# Reshaping a Minibinder's Interface with a Bacterial Aspartyl Protease

The target, a bacterial aspartyl protease: MVILNRADQVLVERGYITEEQVRSLTLEDVLVDTGATTLCLPKEAIEQLGLKLLREVDVNTAMGVSTARIFQDAKISLLDREGTFECLELPGGKNALLGVIPLEALGIELDLQKQKLHVLPITSSDTYLTIL

The starting design, a 67-residue minibinder: NPYYSTERGHRRVFRRFRRAVRAYARTGDPRLLARAERYIIFLLANARNPRLRQRAMDWGVYLARLQ

Backbone model:
Amino acid sequence: MVILNRADQVLVERGYITEEQVRSLTLEDVLVDTGATTLCLPKEAIEQLGLKLLREVDVNTAMGVSTARIFQDAKISLLDREGTFECLELPGGKNALLGVIPLEALGIELDLQKQKLHVLPITSSDTYLTIL
Amino acid sequence: NPYYSTERGHRRVFRRFRRAVRAYARTGDPRLLARAERYIIFLLANARNPRLRQRAMDWGVYLARLQ
């Protein structure tokens, strides 16, 4: 999955920076988590992309109430589909989590029997995923 | 110009950039837009301080959205 800073693309459109200056990265492993609502990105990925902090929110965890950070302008590309999302910061790890919102917005369907992603309408492209 | 090669000089250019963006937001004067654009192009090409660059990018996105 390719991720870039959409705000940097706006600066390219205005001629303030070049396309080579757009902050981007590729994450090879993407976890689908239908128990999650949002896109979730590792803290290191958010820092490398230079995503802007949008807000802090309280979340209920098994250990009680904790604070989570939400960042803006994460543009993801997956299976020739793209969309821009807010993302929840994960404190560690190397994987992105795809919750329900980005899956629906990209028009991506789960095939749990084959553990594959399908684009709607179904295309010839197949992708590995990990089911949580 | 030696002011353009120092971190202090880059912070000064940022303050001028921000002032020009605010003035453009109030007036719509295309001369203020052109001035602000020259400043941000310089800052994002030359400034090395990560925090200053991030602030310049944030104000640059704001400027772009005013248009």

The site centres on a target helix bearing A7, D8, L11 and R14, and on the following loop with Y16 and I17. Binder helix 2 gathers around target Y16, while helix 3 lies across target A7 and L11.

All structures and binding outcomes here are computational estimates, and none has been measured. Each variant applies substitutions to the best binder so far, called the incumbent.

## The middle of helix 3 and its neighbours

The first variant is H10N/A20V/M57Y/D58W. On helix 3, binder M57 rests against target L11 and R23, and binder D58 grazes target K52; the helix 1 positions make no lasting contact. If tested, this variant should come out ahead of the starting design, and it becomes the incumbent.

Binder Y57 meets target A7 and L11 and hydrogen-bonds to the side chain and backbone of D8, while binder W58 lies against target A7 and K52. Binder R65 gains a salt bridge to target D73, although binder Q54 loses its hydrogen bond to target R23. Tyrosine plausibly helps by adding a polar anchor to nonpolar packing, but no substitution is isolated.

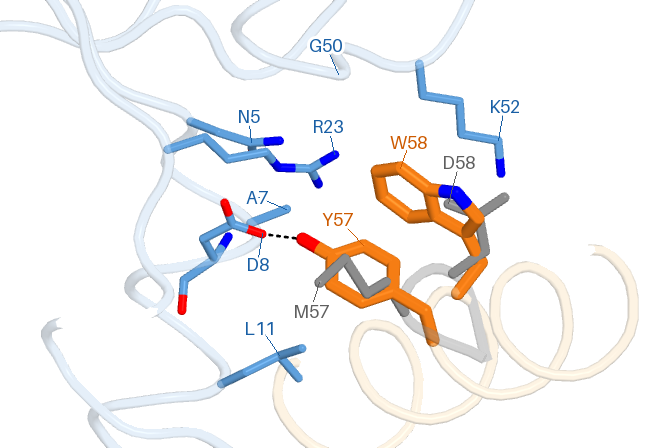
M57Y and D58W near target A7, D8, L11 and K52, with old side chains gray, new ones orange and target residues blue. In every panel, a dashed line is a polar contact in that particular model; the text goes by what most predictions agree on, which may be fewer bonds.

F42Y/G60A alters binder F42, a helix 2 residue without steady contact, and binder G60, which brushes target L11 and Y16. The takeaway is that predicted binding deteriorates, so the incumbent stays. The model cannot place this variant reliably, leaving no contacts to explain the loss.

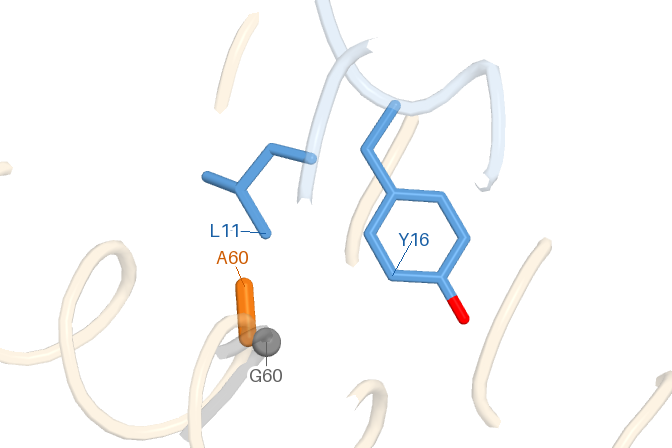
G60A beside target L11 and Y16.

T6S/G60A pairs the same alanine with a change at binder T6, a loop residue that does not engage the target. Its predicted grip is tighter than before, and both substitutions carry forward. Binder A60 still only brushes target L11 and Y16, and binder I41 loses contact with that tyrosine, so the contacts do not explain the gain. Alanine may steady the helix, but the opposite outcomes of the two G60A variants suggest that the accompanying substitution matters.

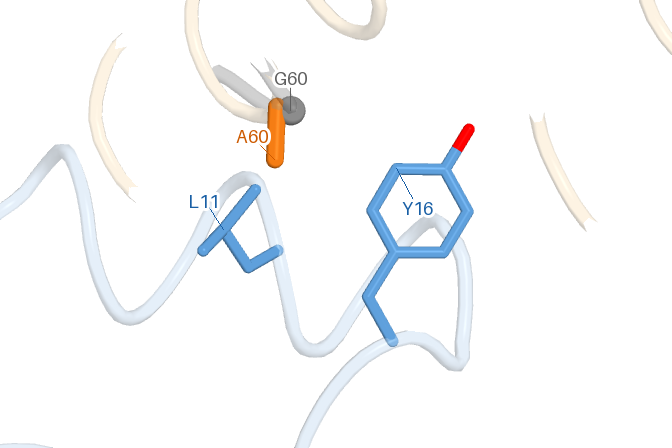
G60A and the neighbouring target residues L11 and Y16.

In L44I/R65Y, the residues replaced are binder L44, which leans on target Y16 from helix 2, and binder R65, the helix 3 partner of target D73. Through these changes, computed affinity falls sharply, and no dependable pose emerges. Tyrosine cannot preserve the salt bridge, and isoleucine's branching near the backbone may suit the helix less well.

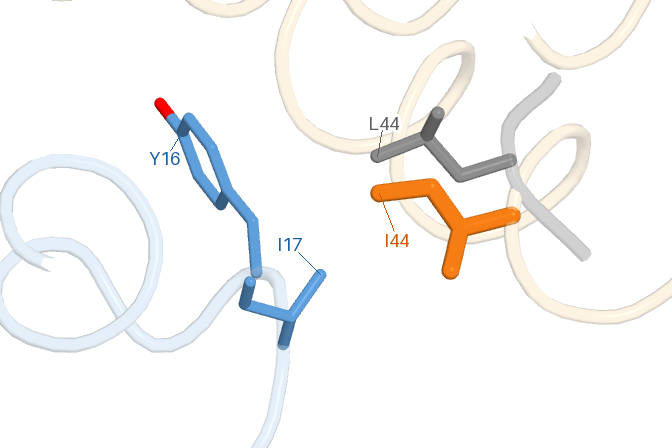
L44I near target Y16 and I17.

Y39L/W58D changes binder Y39, on helix 2 and without steady contact, and returns binder W58, lying against target A7 and K52, to aspartate. The pair is predicted to make the design bind far better, and this variant becomes the incumbent. Binder D58 now forms a salt bridge with target K52, while binder I41 and A60 settle against target Y16 and L11, respectively. A complementary charge probably suits the lysine better than a bulky ring does, though Y39L may share the credit. A substitution inherited from a successful group, as D58W is, can be worth revisiting.

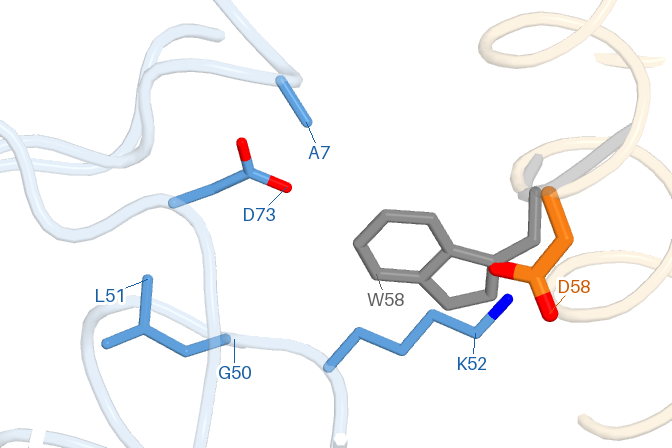
W58D near target A7, K52 and D73.

## The contacts around target Y16 and L11

E37I/I41L/L63Q/R65S alters binder E37, which forms a salt bridge with target R14 and a hydrogen bond with target Y16. It also replaces binder I41 and L63, both against that tyrosine, and binder R65, paired with target D73. If tested, it should finish far behind the incumbent. Its placement is uncertain, but removing charged partners from both helices is a likely cost.

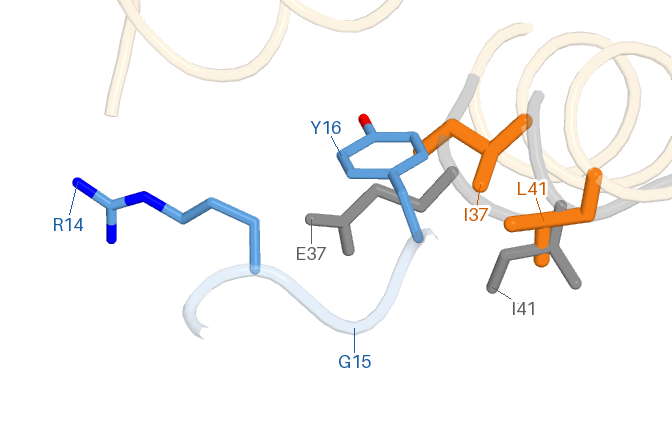
E37I and I41L beside target R14, G15 and Y16.

Y57Q/L63D/R65Y/Q67Y runs along helix 3 to the binder's tail. The old residues contact target D8 and L11, Y16, D73 and R14, respectively. Here predicted binding deteriorates greatly, with no trustworthy arrangement of the complex. Possible causes include the lost aromatic anchor, the lost salt bridge and a charge introduced where leucine meets a ring.

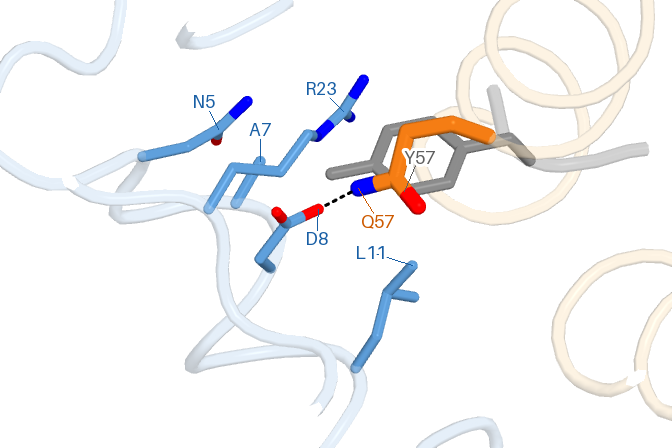
Y57Q among target A7, D8, L11 and R23.

I41H/Y57F changes binder I41, beside target Y16, and removes the hydroxyl through which binder Y57 bonds to target D8. The modelled grip is far looser than before. Binder H41 still meets target Y16, and binder F57 contacts target D8, L11, I17 and R23, but the hydrogen bonds to D8 disappear, as do the salt bridges to target R14 and K52. Broader packing apparently fails to replace these polar interactions, although the histidine may also be responsible.

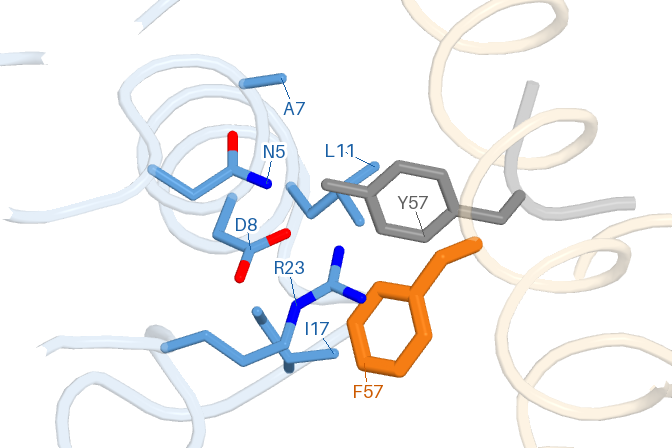
Y57F among target D8, L11, I17 and R23.

L44F/V61R replaces binder L44, against target Y16, and binder V61, against target A7 and L11. With this modification, expected affinity falls steeply. No reliable pose is available, but a long, charged arginine seems ill suited to a small nonpolar patch, and phenylalanine may crowd the target tyrosine.

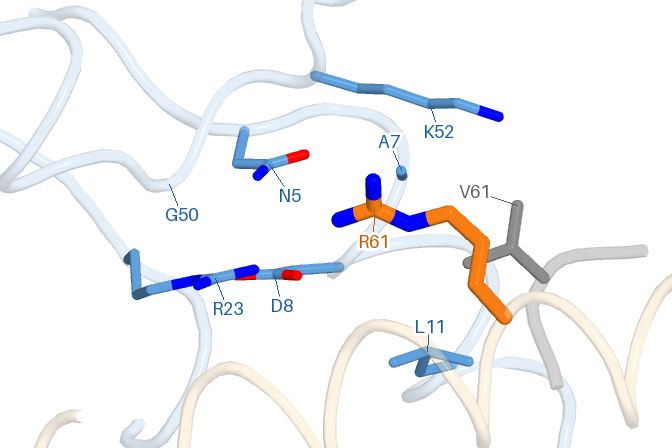
V61R near target A7, D8 and L11.

## The charged rim: target R14, K52 and D73

E37M/Q67Y alters binder E37, the partner of target R14 and Y16, and the binder's terminal Q67, which rests against the same arginine. The pair is predicted to make the design bind far worse. The model finds no convincing placement; one likely factor is that methionine offers glutamate's reach without its charge.

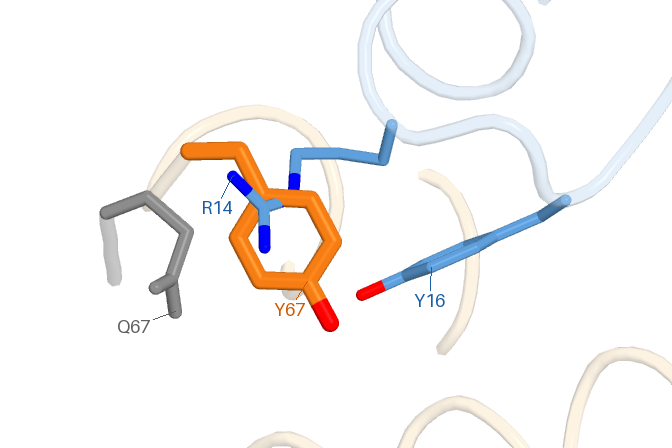
Q67Y near target R14 and Y16, with the variant laid onto the incumbent's pose.

E37D/I41H/Y57F/R65Y changes the binder's partners for target R14, Y16, D8 and D73 together. If tested, it should trail the incumbent by a wide margin. Its geometry is unresolved, but the result agrees with the earlier prediction for I41H/Y57F and so says little about the other substitutions.

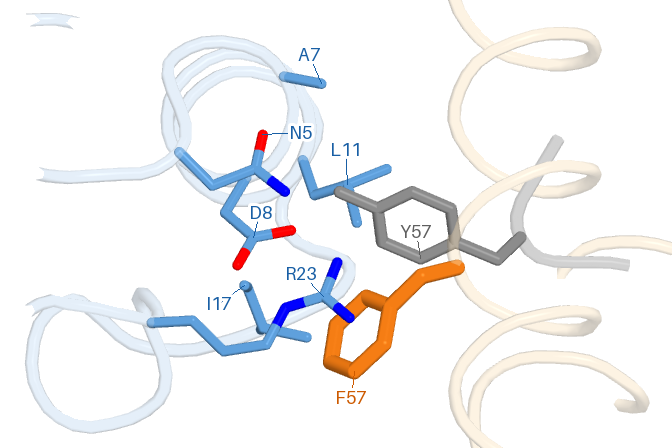
Y57F with target A7, D8, L11, I17 and R23.

L33I/E37D changes binder L33, which skims target R14 from helix 2, and shortens the acid that engages target R14 and Y16. The takeaway is a large deterioration in predicted binding. Binder D37 keeps both the salt bridge and the hydrogen bond, while nearby contacts shift: binder L63 leaves target Y16, and binder A60 moves from target L11 to Y16. The contacts do not clearly explain so large a loss, though a shorter acid may draw the helices into a poorer fit.

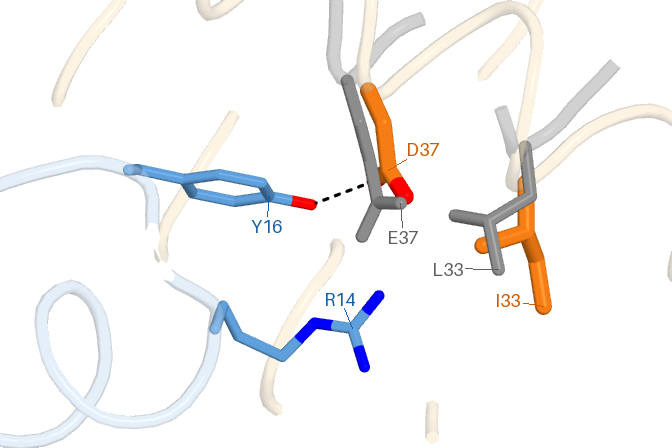
E37D and L33I beside target R14 and Y16.

E37P/A64S replaces the same glutamate along with binder A64, which lightly touches target V10, L11, R14 and Y16 from helix 3. The computed grip is much looser than before, and the pose is uncertain. Proline removes the charge and probably distorts helix 2, while serine adds polarity beside a partly nonpolar surface.

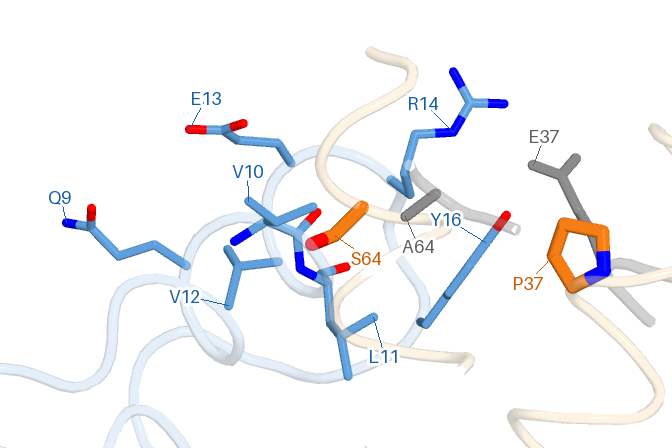
A64S and E37P near target V10, L11, R14 and Y16, with the variant laid onto the incumbent's pose.

E37A/L44R alters binder E37 and L44, both in contact with target Y16. Through this pair, predicted affinity drops greatly, and the model settles on no clear binding mode. Alanine cannot pair with target R14, and the added arginine may be unwelcome near a site that already carries positive charge.

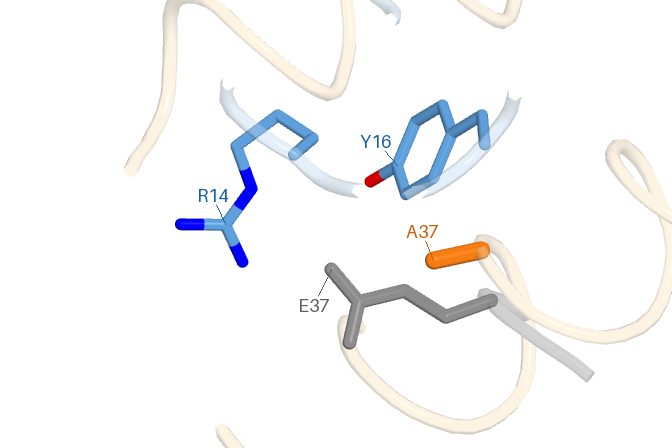
E37A beside target R14 and Y16, with the variant laid onto the incumbent's pose.

D58A/R65Y replaces the helix 3 residues that form salt bridges with target K52 and D73. The pair makes the design bind far worse in the prediction. Binder A58 has no lasting contact, binder Y65 only grazes target V10, and binder V61 loses its contact with target A7. The missing charge pairs are the likely cause, although their separate contributions are unknown.

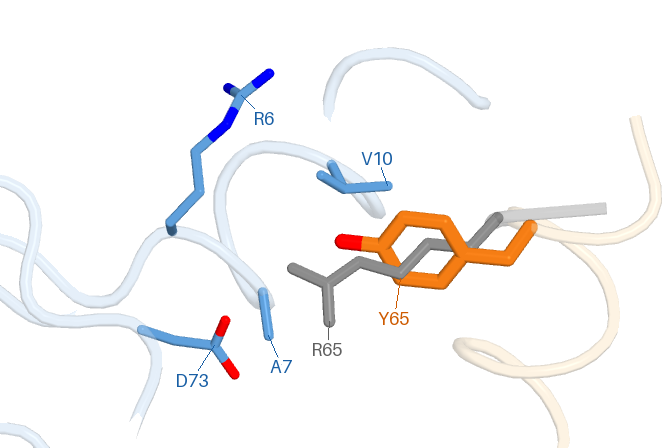
R65Y near target R6, A7, V10 and D73.

E37D/D58A shortens the binder acid facing target R14 and Y16 and removes the one facing target K52. If tested, it should come out far behind the incumbent. Binder D37 again retains its interactions, but binder A58 no longer holds the lysine. Both substitutions occur in other variants with large predicted losses, so either or both may be responsible.

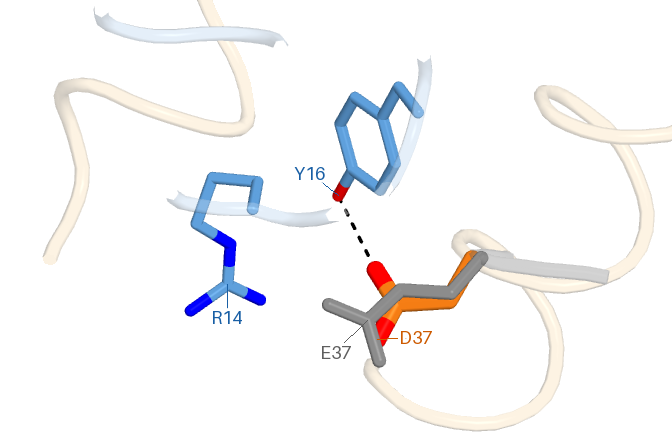
E37D beside target R14 and Y16.

## The interface as a whole

The best design overall is the Y39L/W58D variant, predicted to bind far better than the start and with a confidently modelled interface. Relative to the starting design it carries T6S/H10N/A20V/Y39L/M57Y/G60A.

Its sequence: NPYYSSERGNRRVFRRFRRVVRAYARTGDPRLLARAERLIIFLLANARNPRLRQRAYDWAVYLARLQ

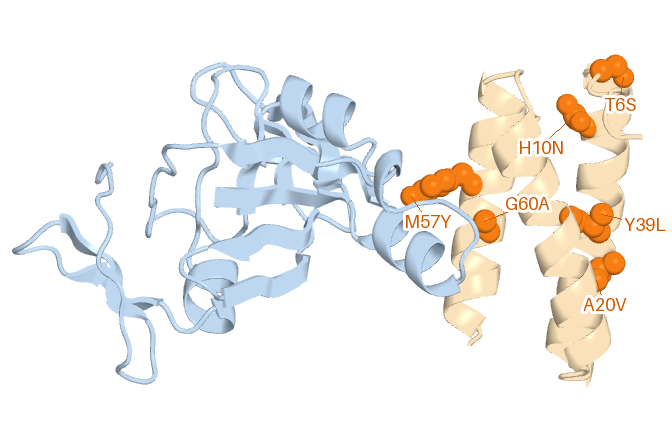
The final complex, with the target pale blue, the binder pale orange and side chains that differ from the start as orange spheres.

The predictions favor a nonpolar centre on the binder: I40, I41, L44 and L63 around target Y16, with compact A60 and V61 against the patch formed by target A7 and L11. At binder position 57 they favor tyrosine, whose ring meets target L11 while its hydroxyl bonds to target D8.

Around that centre they favor complementary charges, pairing binder E37 with target R14, binder D58 with target K52 and binder R65 with target D73. Glutamate appears preferable to aspartate at binder position 37, even though both reach target R14 and Y16.

Because every variant combines substitutions, these preferences remain inferences. Taken together, the predictions argue against neutralizing the binder's rim, shortening its E37, removing its Y57 hydroxyl, putting proline into an interface helix, or introducing charge or extra bulk into the nonpolar centre.